Side-chain changes in a minibinder against a predicted phage head-tail adaptor

The target was the SPP1 family predicted phage head-tail adaptor from Paenochrobactrum.

Target sequence: MNTLFMNAGRLRTELKLEALQPQPDDIGGYSETWHEIALIWGQIRAITSSSRFLAQRWHPETTHRITIRFSEAIQAGMRLRKDKRIFHIDAIQDADETRRYQICFVREETS

Starting minibinder sequence: SEALKKIMIKKLKKLMKKDGVKSPLAIKAATTFLEGFLNGEFEDEEDEEEDSELDILLNKVYKEDPDAIDYYVDEVPKLYEEYRKAQ

Predicted structure:
């Protein structure tokens, strides 16, 4: 894989960044609900048989890699949503040394 | 509307030319990228290993002058958001 060069024009899928936040219930307690934090544009790439060994050795439940512009707001434990598809973020890595891009290692929630 | 799409494309072209971007290739790459959003071409989700014609065009411009094109690539989704809000 030649990753020395990044083309931000590949970041064209609309994704909603969500995080769990406490929300009061009707009986004086709290439940956690998913709250939209931001809208971001990214590239979704499935883990193929050709890349499976590297990706799943480090993050064994990973189903996809999602590349986004760098954002300090994004954290492991959050999720990305595309329509009905939900991707839980297990890990985040800086894609290059310039802090312009991040790769999210995500697990797609099965319905 | 087709009329609003043309307005968005003109805004991008005017912005690039005002900033001194004269390369026909760079202008074509940015406007083709914006057209992709405006026409819904990216909604089919792309997980391909192979580059599309747009990907090849953008890669070429990025290799020639990344600082000249990267800013406008970031502006394209913003123009698309304006288009959506105006509809």
């Amino acid at each position: 894989m030649n990753t020395l060069f990044m083309n931000a024009g590949r970041l064209r899928t609309e994704l909603k960044l969500e995080a769990l936040q406490p929300q009061p219930d009707d009986i004086g307690g709290y439940s956690e609900t998913w709250h939209e934090i931001a809208l971001i544009w990214g590239q979704i790439r499935a883990i193929t048989s050709s890349s499976r060994f590297l990706a799943q050795r480090w993050h064994p439940e990973t189903t996809h890699r999602i590349t986004i512009r760098f954002s300090e707001a994004i954290q492991a434990g959050m999720r990305l949503r595309k329509d009905k598809r939900i991707f839980h973020i297990d890990a985040i890595q800086d894609a290059d040394e310039t802090r312009r891009y991040q790769i999210c290692f995500v697990r797609e929630e099965t319905s | 509307s087709e009329a609003l799409k043309k307005i968005m494309i003109k805004k991008l072209k005017k912005l690039m030319k005002k900033d001194g971007v004269k390369s026909p290739l760079a202008i074509k790459a940015a406007t083709t990228f914006l057209e992709g959003f405006l026409n819904g071409e990216f909604e089919d989700e792309e997980d391909e290993e192979e580059d599309s014609e747009l990907d090849i065009l953008l890669n070429k411009v990025y290799k020639e002058d990344p600082d000249a094109i990267d800013y406008y690539v970031d502006e394209v989704p913003k123009l698309y958001e304006e288009y959506r809000k105006a509809q």

All structures and binding effects described here were model predictions, and experiments might show something different.

The first variant carried I69L in the binder's fourth helix, where Ile69 had no lasting contact with the target. Predicted affinity fell sharply relative to the starting design, which remained the parent, the best design so far. No reliable bound arrangement emerged, and the contacts did not explain why so mild a change cost so much.

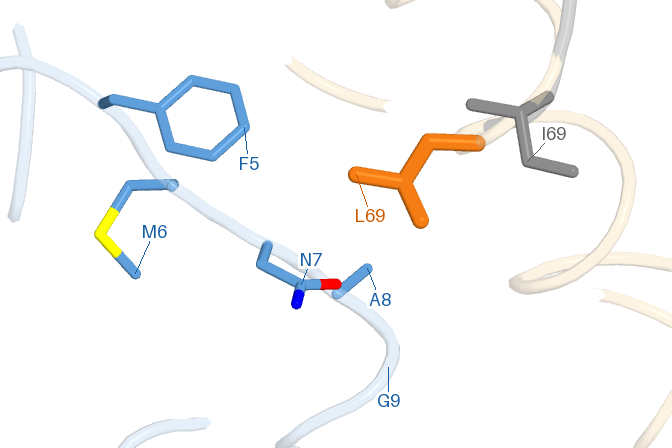
I69L laid onto the parent's pose, with the old side chain in gray, the new one in orange and target residues Phe5 to Gly9 in blue. Throughout, dashed lines are the polar contacts of just the one model drawn; the text follows the consensus of the predictions, so the two can differ.

The next variant combined F33L, D51G and L54I. Phe33, in the binder's second helix, had rested against target Gly9 and Arg12, loop residue Asp51 had formed a salt bridge with target Arg10, and Leu54, in the third helix, had grazed target Arg12. Together the changes were predicted to impair binding severely. The binder could not be placed with confidence, perhaps because it had lost both an aromatic face and a charge pair, although no single change could be blamed.

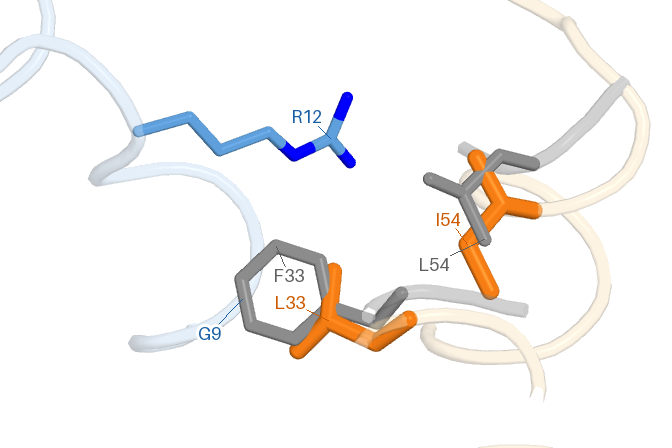
F33L and L54I with target Gly9 and Arg12.

D55T, Y62F and E81F were also made together. In the binder's third helix, Asp55 had paired with target Arg10 and Arg12 and Tyr62 had lain against target Asn7, while Glu81, in the fourth, had hydrogen-bonded to target Trp41. This set was expected to reduce affinity greatly, and it left the complex undefined. Removing an acid from beside two arginines was a plausible cause, but its effect was not isolated.

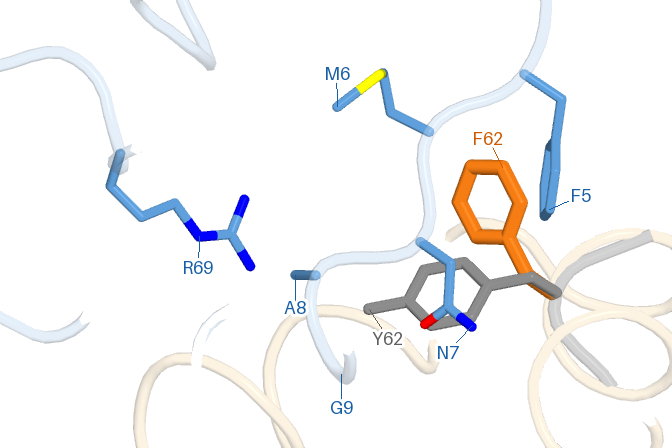
Y62F laid onto the parent's pose, with target Phe5 to Gly9 and Arg69.

D70Y replaced an aspartate of the binder's fourth helix that had formed salt bridges with target Arg69 and Arg100. The change was predicted to be very harmful. No dependable pose was found, probably because a bulky neutral ring could not stand in for a carboxylate at this basic patch.

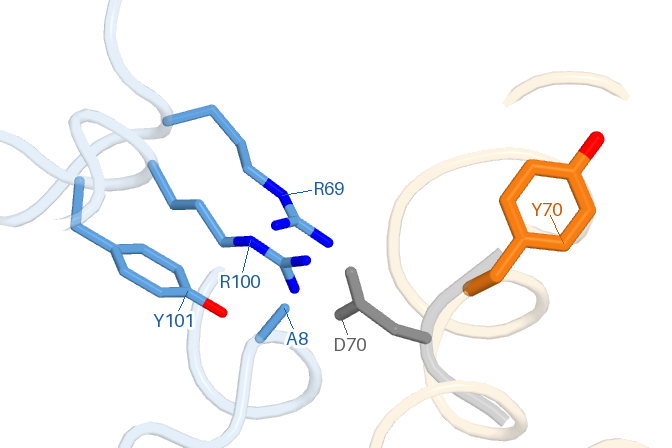
D70Y laid onto the parent's pose, with target Ala8, Arg69, Arg100 and Tyr101.

Another variant joined L15K, in the binder's first helix, to the loop changes E45A and D47S. Leu15 had made no persistent contact, Glu45 had brushed target Thr13 and Lys82, and Asp47 had only skimmed target Ile44, Arg45 and Ala46. Predicted affinity rose, and this variant became the parent. Binder Lys15 also lacked a steady contact, but Ala45 made a backbone hydrogen bond to target Thr13. Binder Ser47 lay against target Gln43, hydrogen-bonded to it and paired backbone to backbone with target Ile44, while the unchanged binder Glu46 gained a hydrogen bond to target His64. Small, uncharged residues may have let the loop settle against the target's strands, though the three changes were not tested separately.

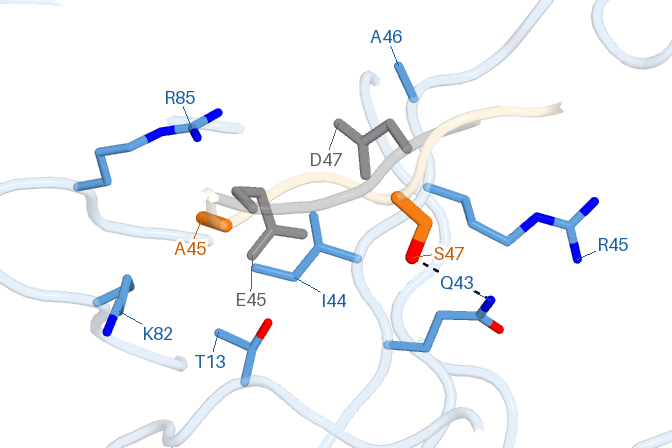
D47S and E45A with target Thr13, Gln43 to Ala46, Lys82 and Arg85.

In the new parent, binder Asp70 was paired with target Arg69, and D70L put a hydrophobic side chain there. A steep fall in predicted affinity followed. The binding mode became uncertain, which suggested that a nonpolar surface was no substitute for the salt bridge.

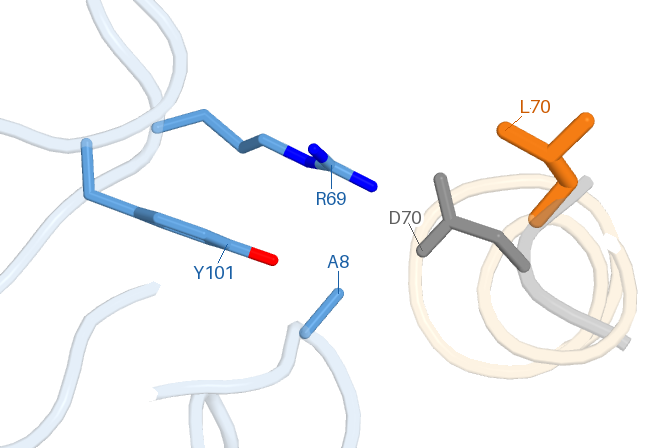
D70L laid onto the parent's pose, with target Ala8, Arg69 and Tyr101.

D70Q exchanged the same partner of target Arg69 for a neutral amide. It was predicted to impair binding greatly, and no trustworthy complex was obtained. Since glutamine could still offer hydrogen bonds, negative charge seemed to be what the position needed.

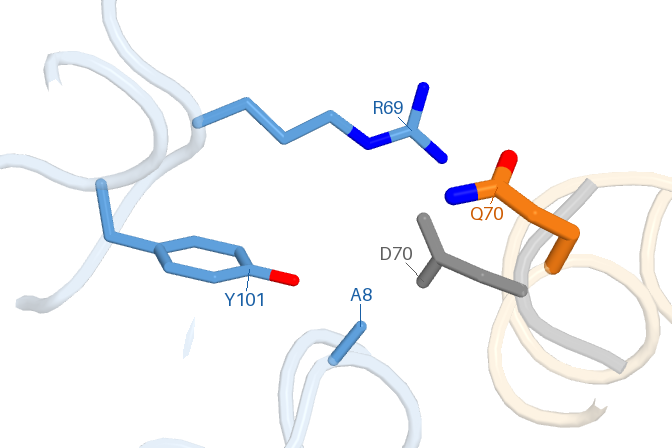
D70Q with target Ala8, Arg69 and Tyr101.

R84E reversed the charge of binder Arg84, a fourth-helix residue that had formed a salt bridge with target Glu14. The reversal was expected to reduce affinity by a wide margin. The variant had no well-defined placement, consistent with an attraction having become a repulsion between two acids.

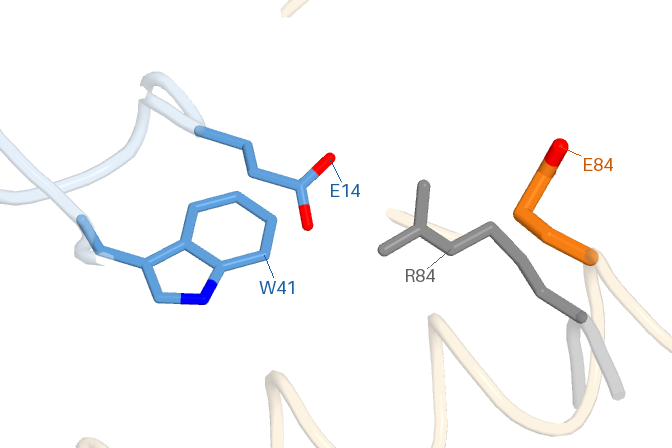
R84E with target Glu14 and Trp41.

In the binder's third helix, N59Y replaced an asparagine that had hydrogen-bonded to target Asn7. Predicted affinity dropped steeply. No reliable interface remained to inspect, but tyrosine may have been too large for a site where a short amide had met the target's N-terminal segment.

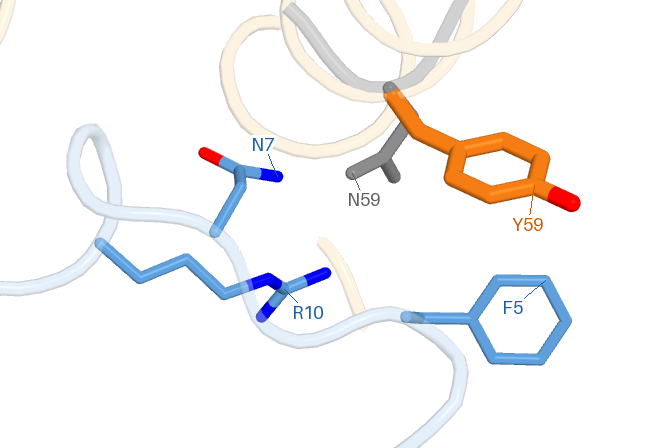
N59Y with target Phe5, Asn7 and Arg10.

P77H altered a proline within the binder's fourth helix that had rested on target Trp41. The change was predicted to improve binding and was carried forward. His77 kept the contact with that tryptophan and added a hydrogen bond to the backbone of target Leu11. Earlier in the helix, binder Asp67 gained a salt bridge with target Arg100, and binder Asp70 traded its salt bridge with target Arg69 for a backbone hydrogen bond to that residue and a hydrogen bond to target Tyr101. The benefit probably came from a ring able both to pack and to hydrogen-bond, possibly aided by a helix freed of its proline.

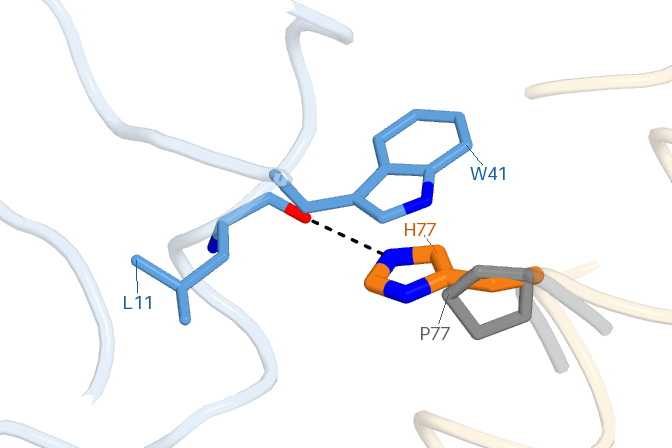
P77H with target Leu11 and Trp41.

H77L then substituted leucine for the binder histidine that touched target Leu11 and Trp41. Predicted affinity fell. Leu77 still lay against the tryptophan, but its side chain could not hydrogen-bond to the target backbone, a likely reason for the decline. Elsewhere, binder Ser47 lost its hydrogen bond to target Gln43, and contact with target Phe5 passed from binder Tyr62 to Asn59.

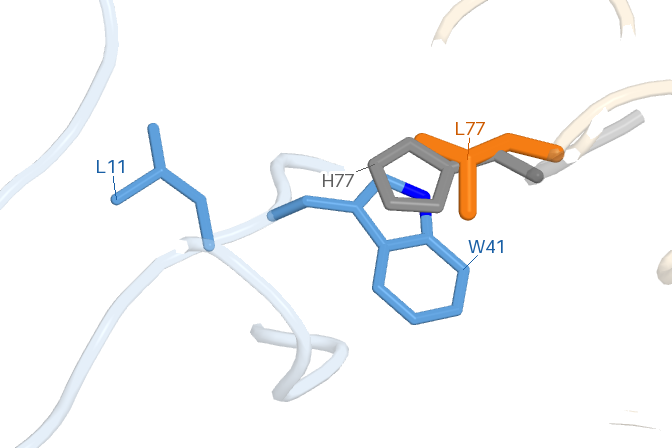
H77L with target Leu11 and Trp41.

H77I placed a β-branched side chain at the same site beside target Leu11 and Trp41. This change was predicted to be harmful. Packing against the tryptophan survived and the bond to Leu11 disappeared with no other contact changing, which pointed more directly to the value of that hydrogen bond.

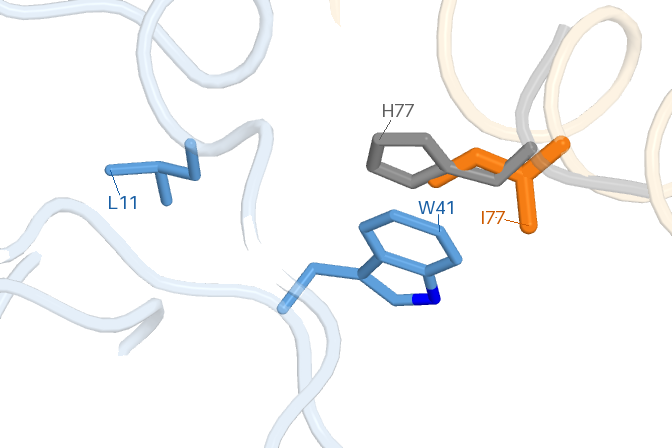
H77I with target Leu11 and Trp41.

With H77E, an acid took the histidine's place next to target Leu11 and Trp41. It was expected to reduce affinity drastically, and the binder's position could no longer be assigned. Polarity alone was apparently insufficient: a carboxylate would pack poorly on an indole and could not donate a hydrogen bond to a backbone carbonyl.

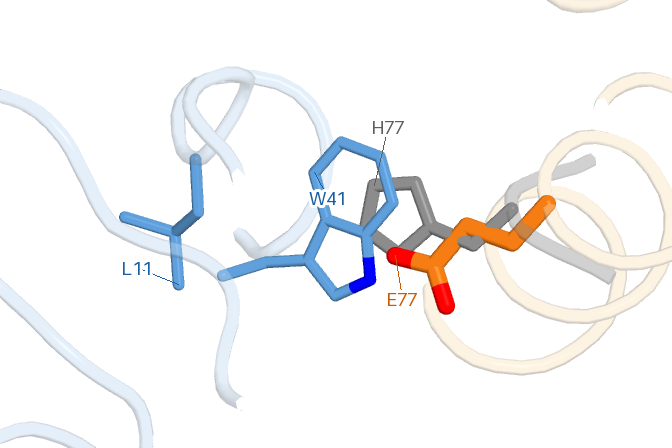
H77E with target Leu11 and Trp41.

D70E lengthened binder Asp70, which in this parent had leaned on target Arg69, made a backbone hydrogen bond to it, paired with target Arg100 and hydrogen-bonded to target Tyr101. The change was predicted to be harmless but offered no clear gain, so it was not kept. Glu70 retained both hydrogen bonds and formed its salt bridge with target Arg69 instead, while binder His77 gained packing against target Leu11. Set beside the tyrosine, leucine and glutamine variants of earlier parents, this implied that charge mattered more than exact length.

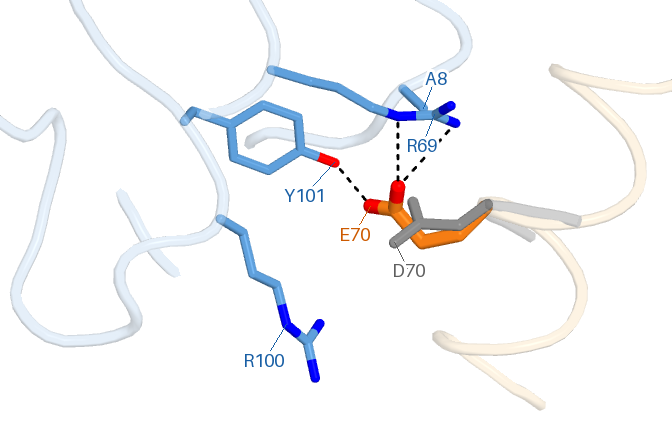
D70E with target Ala8, Arg69, Arg100 and Tyr101.

I69S shortened binder Ile69, which by now made glancing contact with target Asn7. Predicted affinity was essentially unchanged, and the parent was retained. Ser69 had no stable contact, although binder His77 and Glu81 gained packing against target Leu11 and Trp41, respectively. The isoleucine had probably contributed little to this interface.

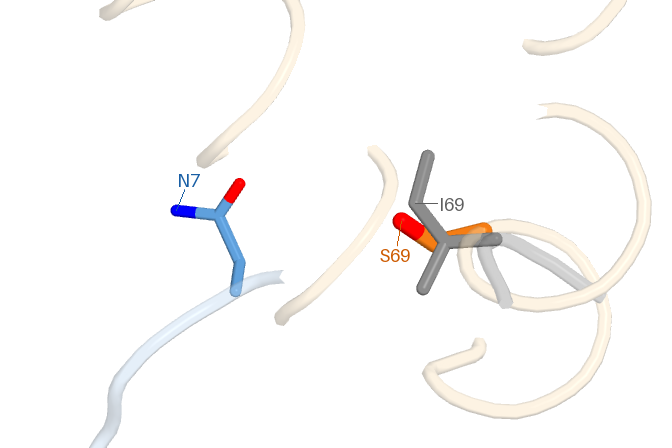
I69S with target Asn7.

S47D and H77P restored two starting residues, alongside L58N in the binder's third helix. Ser47 had bonded to target Gln43 and Ile44, Leu58 had covered target Gly9, and His77 had engaged target Leu11 and Trp41. The combination was predicted to be highly harmful and yielded no convincing complex. Lost hydrogen bonds and a polar amide in place of leucine's close packing could all have contributed, in unknown shares.

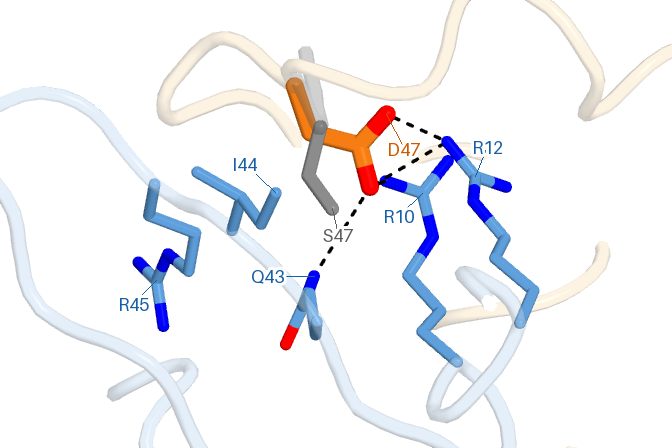
S47D with target Arg10, Arg12 and Gln43 to Arg45.

I69L was then made in the current parent, where binder Ile69 only just reached target Asn7. It was expected to enhance affinity and was adopted. Leu69 packed against that asparagine, perhaps because branching farther from the backbone suited the gap. The same change had been predicted to be very harmful in the starting design, so its value appeared to depend on the intervening changes, although the contacts did not show how.

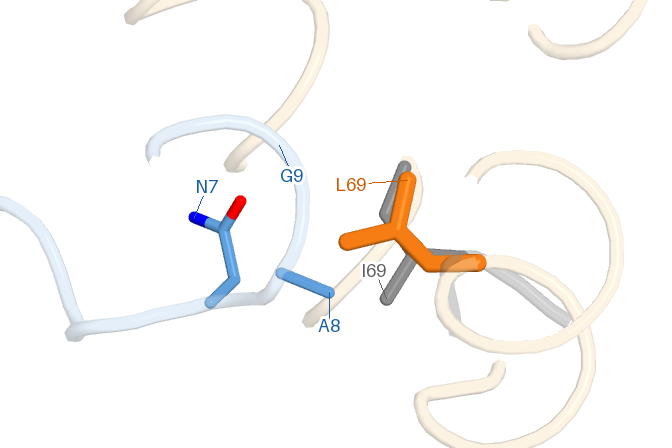
I69L with target Asn7, Ala8 and Gly9.

This variant was the best design overall. It carried L15K, E45A, D47S, I69L and P77H, its interface was modelled with confidence, and its predicted affinity was far above that of the starting design.

Final minibinder sequence: SEALKKIMIKKLKKKMKKDGVKSPLAIKAATTFLEGFLNGEFEDAESEEEDSELDILLNKVYKEDPDALDYYVDEVHKLYEEYRKAQ

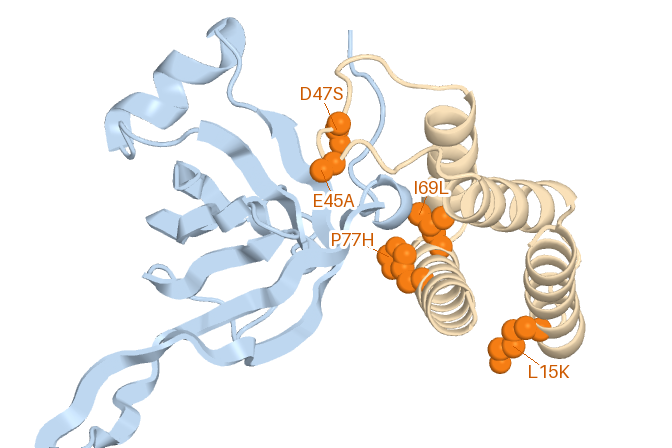
The whole final complex, with the target in pale blue, the binder in pale orange and the side chains that differ from the start as orange spheres.

Taken together, the predictions favored a binder whose fourth helix matched the target's charges, with aspartate or glutamate at position 70 facing target Arg69 and Arg100, and arginine at 84 facing target Glu14. Binder Asp67 and Asp74 also paired with those target arginines but were never varied. At binder position 77, histidine was preferred, apparently because it both packed against target Trp41 and bonded to the backbone of target Leu11. Asparagine suited position 59, and leucine at 69 was favored only with the other retained changes present.

Evidence from combined changes was less specific. It favored small, uncharged binder residues at 45 and 47 along the target's strands, Phe33 and Leu58 over target Gly9, and acids at 51 and 55 opposite target Arg10 and Arg12. The clearest things to avoid in the binder, according to the predictions, were a neutral residue at 70, an acid at 77 or 84, a bulky aromatic at 59 and, less severely, a purely aliphatic side chain at 77.